The target was the bacterial tRNA threonylcarbamoyladenosine biosynthesis protein TsaE.

Target sequence: MGKTEFTSRSPSETWKIGELIGKRAKRGDLYAIHGELGAGKTQLVKGIAKGMGVEDWLYVVSPSFTIMNIYEGKDANLCHVDLYRIEESECEPLSIDEFLEEGVVAVEWAERARWWNGIIQVNIEILGEEERKITIMRT

Starting minibinder sequence: SAFKKILKKIEKLQKRVKAAGNARITILLQILKNHITVLIGFEDAGESGSFPALVQRKQLKFFAKFFEKYAKKYAGEFYPEVKEYIDIVLKILQ

Predicted structure:
Amino acid sequence: MGKTEFTSRSPSETWKIGELIGKRAKRGDLYAIHGELGAGKTQLVKGIAKGMGVEDWLYVVSPSFTIMNIYEGKDANLCHVDLYRIEESECEPLSIDEFLEEGVVAVEWAERARWWNGIIQVNIEILGEEERKITIMRT
Amino acid sequence: SAFKKILKKIEKLQKRVKAAGNARITILLQILKNHITVLIGFEDAGESGSFPALVQRKQLKFFAKFFEKYAKKYAGEFYPEVKEYIDIVLKILQ
Repeated sequence: MGKTEFTSRSPSETWKIGELIGKRAKRGDLYAIHGELGAGKTQLVKGIAKGMGVEDWLYVVSPSFTIMNIYEGKDANLCHVDLYRIEESECEPLSIDEFLEEGVVAVEWAERARWWNGIIQVNIEILGEEERKITIMRT
Repeated sequence: SAFKKILKKIEKLQKRVKAAGNARITILLQILKNHITVLIGFEDAGESGSFPALVQRKQLKFFAKFFEKYAKKYAGEFYPEVKEYIDIVLKILQ
């Protein structure tokens, strides 16, 4: 079990950690991103987008309303999904497994997802006003 | 606006697709509707030329292309109409 921990003390440090993740991301990778509301999940995804070479990475926004946003990366696309308002029965029809053939998926509120194989778990814990512990667990 | 007109057509299509039991196309149509709704919000605010609106147009374009690809596999009898509406959306984005 591969476990890596980071401490972030600012949004820009969270972007840098996300950038390290994004530079390593490859087609077929699914990042399940966990954390409380306001923990910085979308900030981390901005960094992931930057590391994948998404030109407009600063304008990555939470897809809580759109459900799914797709960004063009250098070598693969990034599909950013938010399951917060999605019923469990609606998760399977989203076709995330089909998208993984062509790109990388980052899922916020991933506890509603049932695709376990190959999932990279990312947990963001609030330690203080701007301080976060970001844990990445690869299987 | 052109987005408002196509949104109404997509809503009617979604109701028929849902009634036919096609959950995959139903949710993908909902995602399409949500993207269009965000752009209508920028239009109504007079911000269609803002950088966030331009970014959202790119996101809609990529989602529409993804959706068409997967609709070809899963839409069955609805594929021609799904494709027609996606083509209209892509034309508006040009």

All structures and binding outcomes described here were computed, not measured.

The first variant combined binder changes F51→G and Y74→N, both in helix 3. F51 had rested against target Y59, while Y74 had packed against and hydrogen-bonded to target E98. Benchmarked against the starting design, the variant ranked lower for predicted binding and was dropped. G51 only grazed Y59, and N74 made no lasting target contact. Shortening the side chains probably removed support at both ends of the helix, although neither change was tested alone.

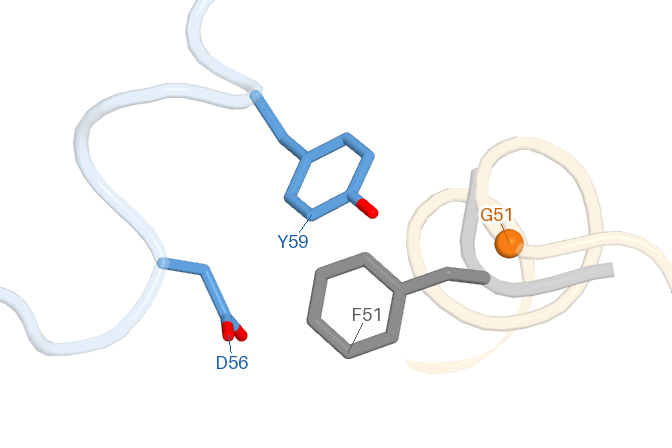
Binder change F51→G, with the old side chain in gray, the new one in orange and target D56 and Y59 in blue. Dashes in these pictures mark polar contacts in a single prediction; only those that persist from model to model count as bonds in the text.

F66→S replaced a helix 3 ring that had lain against target I70 and F99. Its predicted effect was to leave binding about as it was, so the starting design stayed. Serine scarcely reached either residue, and binder V55 lost contact with target D56. The ring's hydrophobic packing was apparently dispensable in this design.

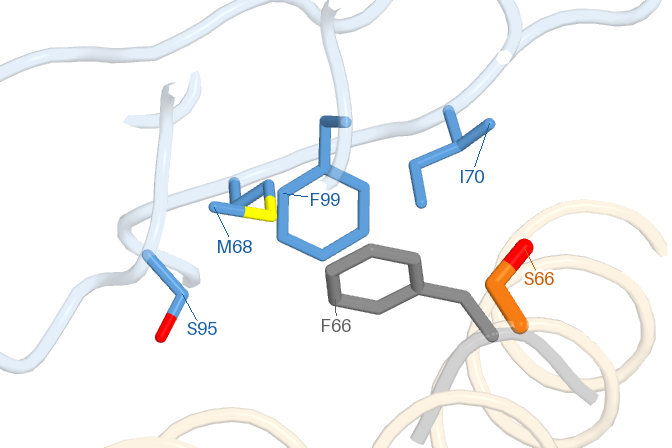
Binder change F66→S beside target M68, I70, S95 and F99.

The next variant paired F51→P with Q59→S in helix 3, where F51 had touched target Y59 and Q59 had touched target Y71. The pair greatly helped predicted binding, and this became the best design so far. P51 still packed against Y59, while S59 met target N69 and hydrogen-bonded to the backbone of target I70. Binder H35 and Q56 gained hydrogen bonds to target N69, and binder V55 reached target Y71, though binder F63 lost target M68. The smaller serine may have let the helix settle closer to this target strand, but its contribution could not be separated from the proline's.

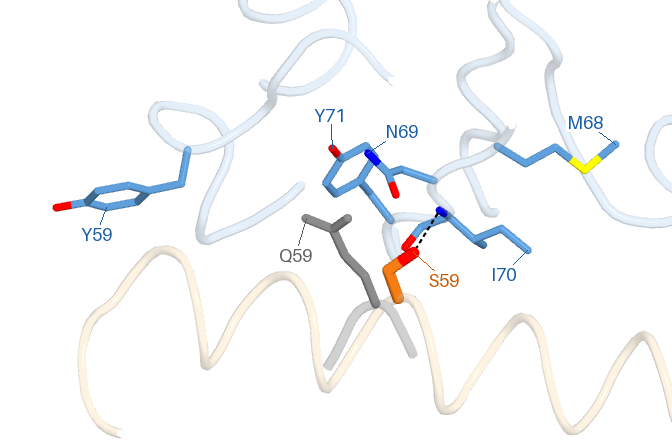
Binder change Q59→S beside target Y59, M68, N69, I70 and Y71.

With both changes carried forward, Y70→I replaced a helix 3 tyrosine that had hydrogen-bonded to target S95 and packed against target S95 and E98. Relative to the best design so far, it seemed to favor complex formation in the prediction, and it was kept. Isoleucine gave up the hydrogen bond but retained both packing partners. Binder F63 regained target M68, and binder F66 gained target S95. A compact, branched side chain may have allowed the neighboring rings to fit better, outweighing the lost bond.

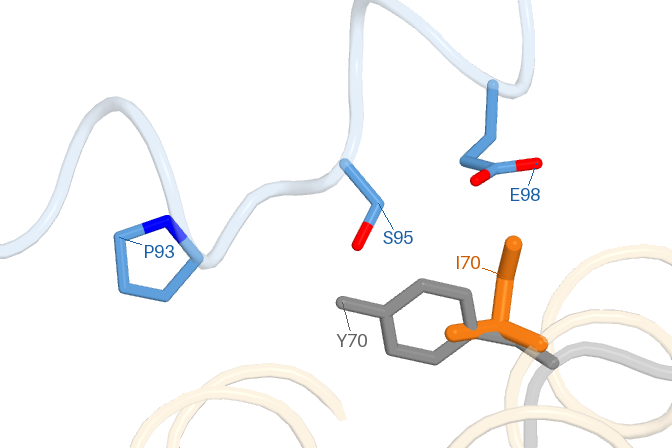
Binder change Y70→I beside target P93, S95 and E98.

P51→T and Q56→T altered helix 3 residues that had, respectively, contacted target Y59 and hydrogen-bonded to target N69. Against the best design so far, the variant ranked about equally for predicted binding and was not kept. T51 still met Y59, but T56 had no stable partner. Binder V55 also lost target Y59, and binder S59 lost a hydrogen bond it had by then formed to target N69. Neither proline itself nor the full set of bonds to N69 appeared essential.

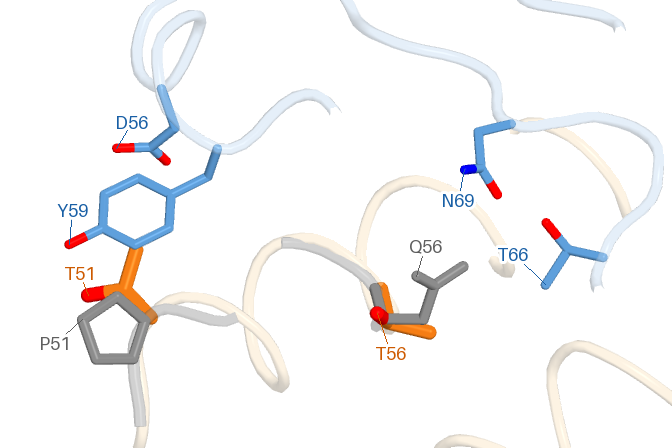
Binder changes P51→T and Q56→T beside target D56, Y59, T66 and N69.

I31→W and H35→L came together in helix 2. I31 had packed against target I67 and M68, while H35 had touched target T66 and hydrogen-bonded to target N69 and the M68 backbone. What the pair did to predicted binding was weaken it sharply, and it was discarded. W31 contacted target I67 and L94, and L35 kept only T66. Binder Q56 and S59 lost contacts with N69, and binder I27 lost L94, although binder K69 gained a salt bridge to target E101. The bulky tryptophan may have disturbed the fit while leucine removed hydrogen bonds, but the two effects were not isolated.

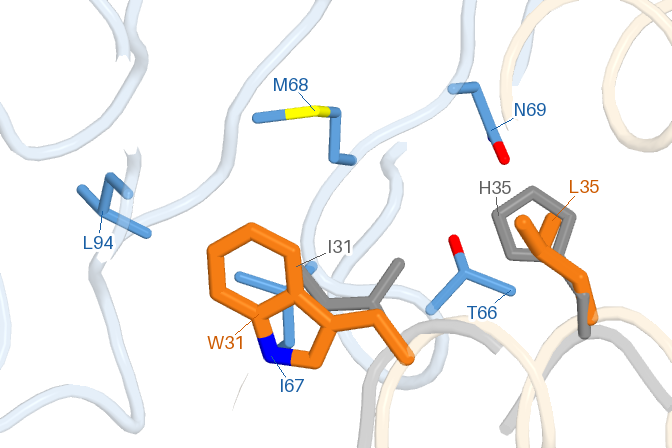
Binder changes I31→W and H35→L beside target T66, I67, M68, N69 and L94.

N34→H replaced a helix 2 asparagine that had lain against target F65 and hydrogen-bonded to its backbone. It did not appreciably change predicted binding and was set aside. Histidine lost the bond but spread across target F65, T66 and I67, so broader packing on this loop may have compensated.

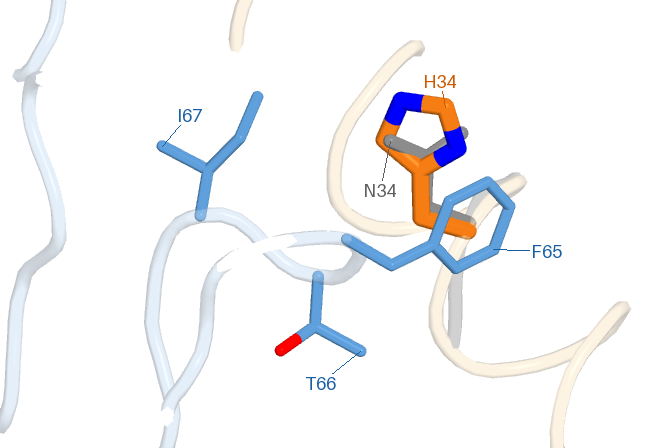
Binder change N34→H beside target F65, T66 and I67.

H35→Q altered the binder histidine that had touched target T66 and bonded to target N69 and the M68 backbone. Relative to the best design so far, modelled complex formation seemed unaffected, and histidine stayed. Glutamine preserved all but the N69 bond, and binder N34 gained contact with T66. Its amide probably filled much of the histidine's polar role.

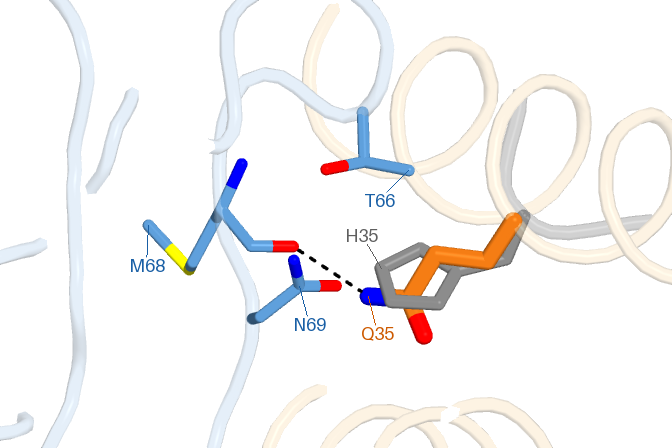
Binder change H35→Q beside target T66, M68 and N69.

T37→V in helix 2 was paired with K58→M in helix 3. T37 had touched target F65, and K58 had formed a salt bridge with target D56. The variant ranked level with the best design so far for predicted binding and was not adopted. Valine, similar in shape to threonine, still met F65, whereas M58 merely brushed target I70. The lost salt bridge may have contributed little, as is common for charge pairs exposed to water.

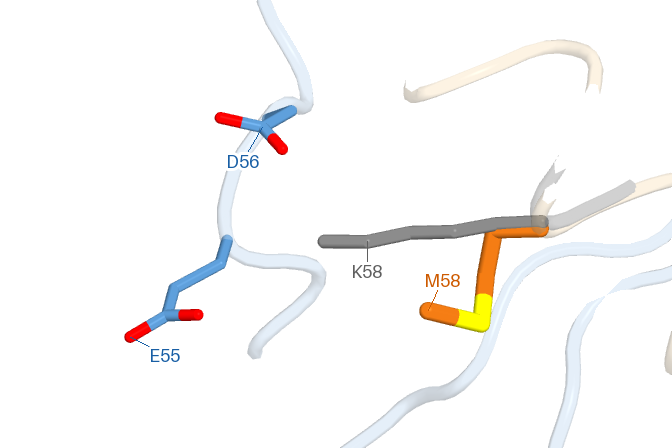
Binder change K58→M beside target E55 and D56.

I27→V shortened a helix 2 side chain that had rested on target P93 and L94. Its computed effect was to leave binding much the same, and isoleucine was retained. Valine kept both partners and added target E90, while binder L28 reached L94. This hydrophobic patch seemed to accept either branched residue.

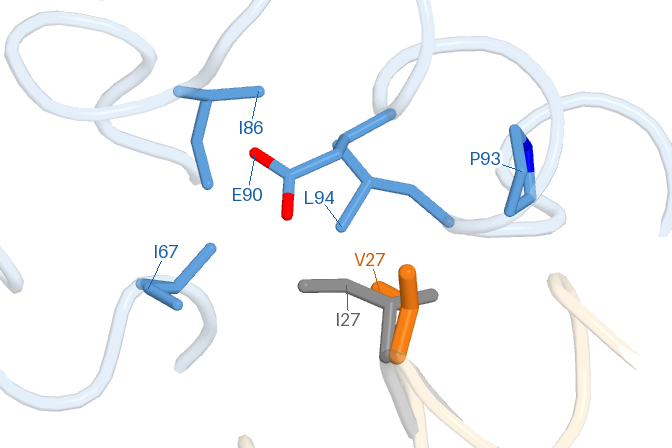
Binder change I27→V beside target I67, I86, E90, P93 and L94.

Next came V38→E in helix 2 and F62→R in helix 3. V38 had contacted target F65, and F62 had lain across target I70 and E72. The pair made little difference to predicted binding and was not kept. E38 only skimmed target F65 and T66. R62 packed along target I70, Y71 and E72, hydrogen-bonded to the backbone of that I70 and formed a salt bridge with E72. Gains at one site may have offset losses at the other, or both may have mattered little.

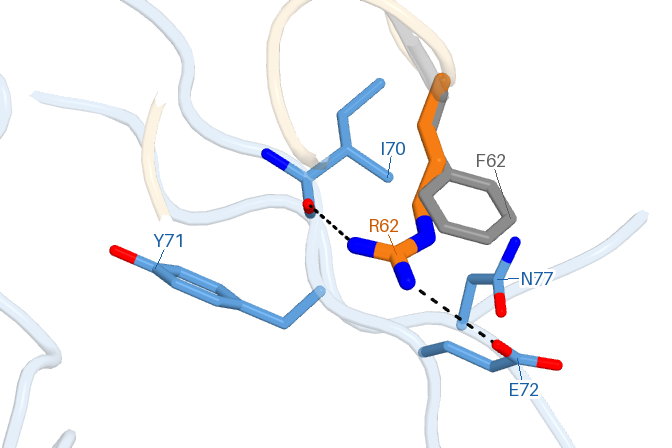
Binder change F62→R beside target I70, Y71, E72 and N77.

N34→L removed the binder amide that had touched target F65 and bonded to its backbone. Compared with the best design so far, it appeared to leave predicted complex formation unaffected and was set aside. Leucine covered target F65, T66 and I67, and binder I27 reached target E90. As with histidine, wider packing plausibly stood in for the hydrogen bond.

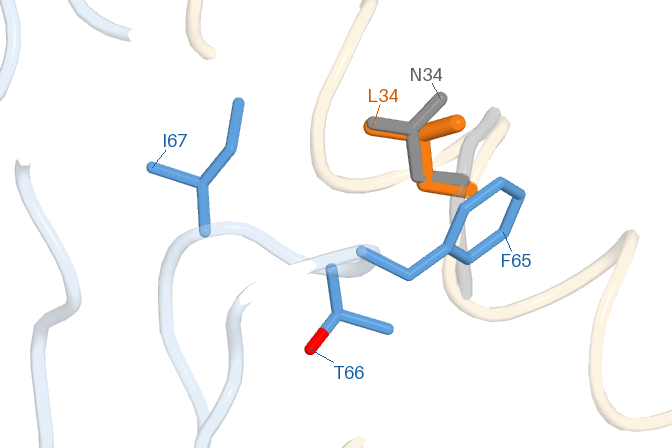
Binder change N34→L beside target F65, T66 and I67.

N34→Y and H35→M replaced adjacent binder residues that between them had hydrogen-bonded to target F65, M68 and N69 and packed against target F65 and T66. Benchmarked against the best design so far, the variant ranked about equally for predicted binding and was not adopted. The bonds disappeared, but Y34 covered target F65, T66 and I67, M35 retained T66, and binder I27 gained target E90. This tolerance suggested that lost hydrogen bonds at position 35 did not alone explain the result of I31→W with H35→L.

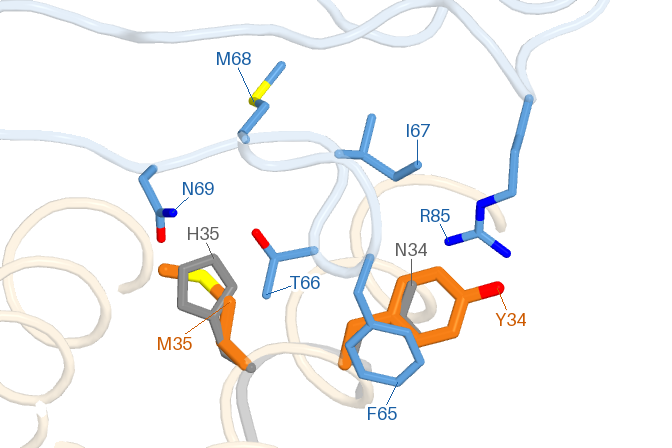
Binder changes N34→Y and H35→M beside target F65, T66, I67, M68 and N69.

V89→L enlarged a helix 4 residue that had made no persistent target contact. What it did in the model was leave binding essentially unchanged, so valine stayed. Leucine likewise had no steady partner. Binder L28 gained contact with target L94, for no evident reason.

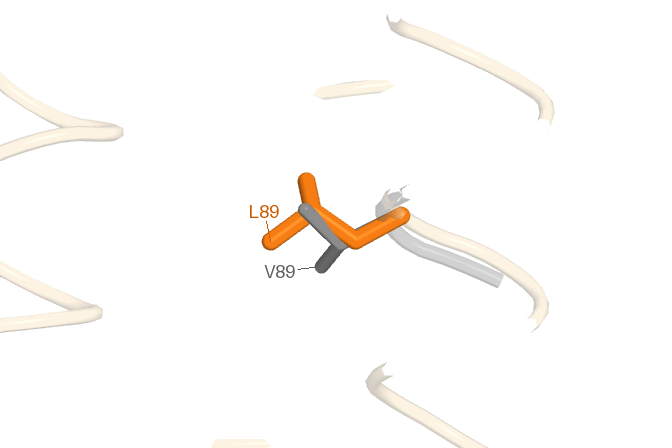
Binder change V89→L, with no target residue close enough to be drawn.

The following variant carried F63→W, at a helix 3 position that had packed against target M68 and I70. It neither helped nor hurt predicted binding noticeably and was not kept. Tryptophan held the same partners, while binder R24 gained a hydrogen bond to the backbone of target E92 and binder L28 reached target L94. The site apparently had room for a larger ring without rewarding it.

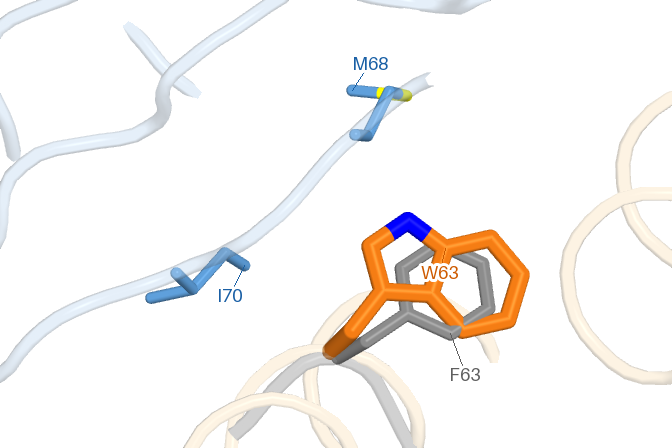
Binder change F63→W beside target M68 and I70.

F66→R put a positive charge where the binder's ring had touched target I70, S95, E98 and F99. Relative to the best design so far, computed complex formation seemed unaffected, and phenylalanine remained. Arginine packed against target E98, F99 and E102 and formed salt bridges with target E101 and E102. Binder A23, I27 and S59 gained packing contacts, but binder H35 and S59 lost their hydrogen bonds to target N69. Together with the earlier serine variant, this suggested a permissive position.

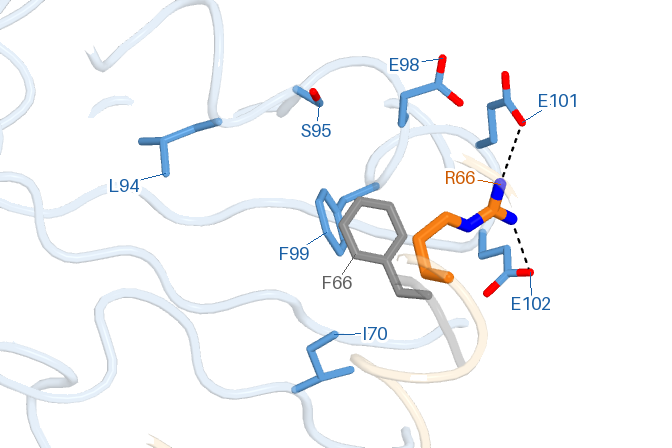
Binder change F66→R beside target I70, S95, E98, F99, E101 and E102.

P52→Y replaced a helix 3 proline that had rested against target Y59. The variant ranked alongside the best design so far for predicted binding and was not carried forward. Tyrosine kept Y59 and extended to target V61, an extra contact that was perhaps too peripheral to matter.

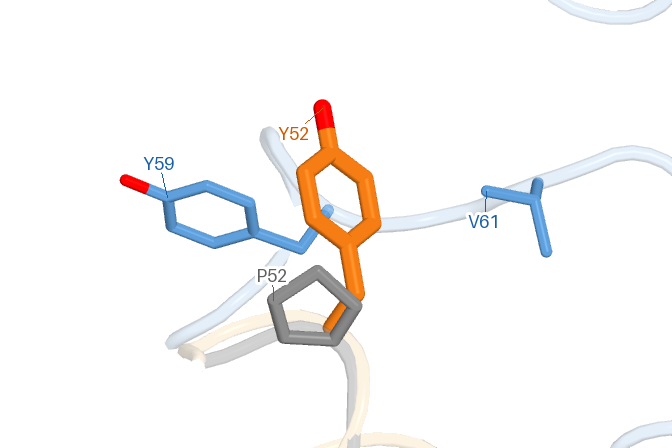
Binder change P52→Y beside target Y59 and V61.

I31→M changed the helix 2 residue that had sat against target I67 and M68. Its predicted effect was to leave binding about the same, so isoleucine stayed. Methionine retained both partners and added target L94, while binder I27 reached target E90 and binder F66 reached M68. Its flexible chain probably adapted to a space that a rigid tryptophan might have crowded.

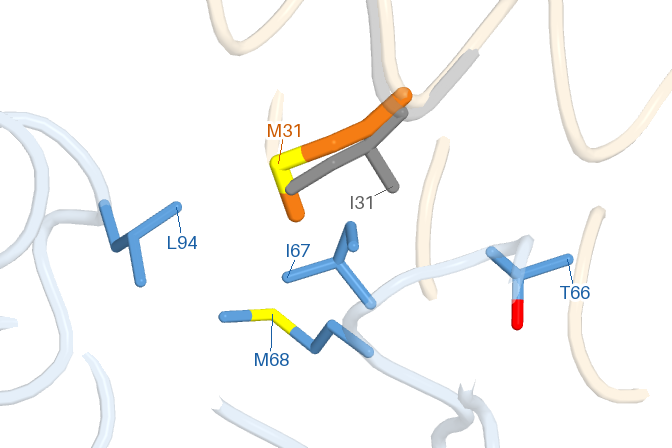
Binder change I31→M beside target T66, I67, M68 and L94.

The best design overall carried F51→P, Q59→S and Y70→I. It ranked far above the start for predicted binding, and its interface was modelled with confidence.

Final sequence: SAFKKILKKIEKLQKRVKAAGNARITILLQILKNHITVLIGFEDAGESGSPPALVQRKSLKFFAKFFEKIAKKYAGEFYPEVKEYIDIVLKILQ

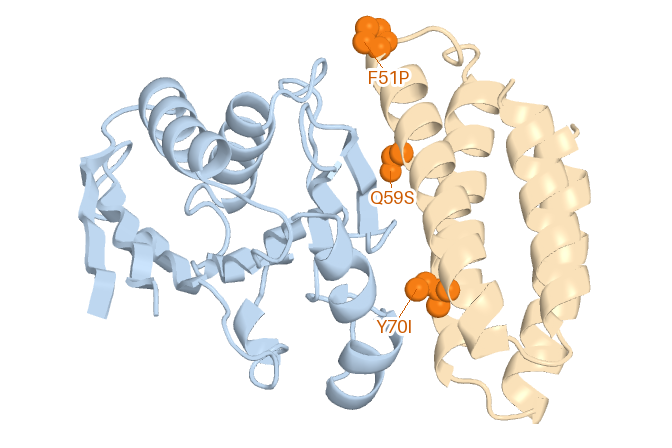
The whole final complex, with the target in pale blue, the binder in pale orange and the side chains that differ from the start as orange spheres.

Overall, the predictions favored a binder that fitted helices 2 and 3 closely against the target's loop and strand from F65 to E72. The gains came with smaller side chains: serine at binder position 59, bonding to target N69 and the target I70 backbone and introduced together with proline at 51, and isoleucine at binder position 70, against target S95 and E98. Hydrophobic binder residues at 27, 31 and 63 covered target P93, L94, I67, M68 and I70, with valine, methionine and tryptophan respectively tolerated. Binder P51, P52 and V55 met target Y59, while binder R24 paired with target E92 and binder K73 and Y74 engaged target E98.

Binder positions 34, 35, 52, 58, 62 and 66 accepted other chemistry, and variants that added salt bridges brought no clear predicted gain. The predictions disfavored stripping the contacts at binder positions 51 and 74 together and, most strongly, combining a bulky tryptophan at 31 with leucine at 35.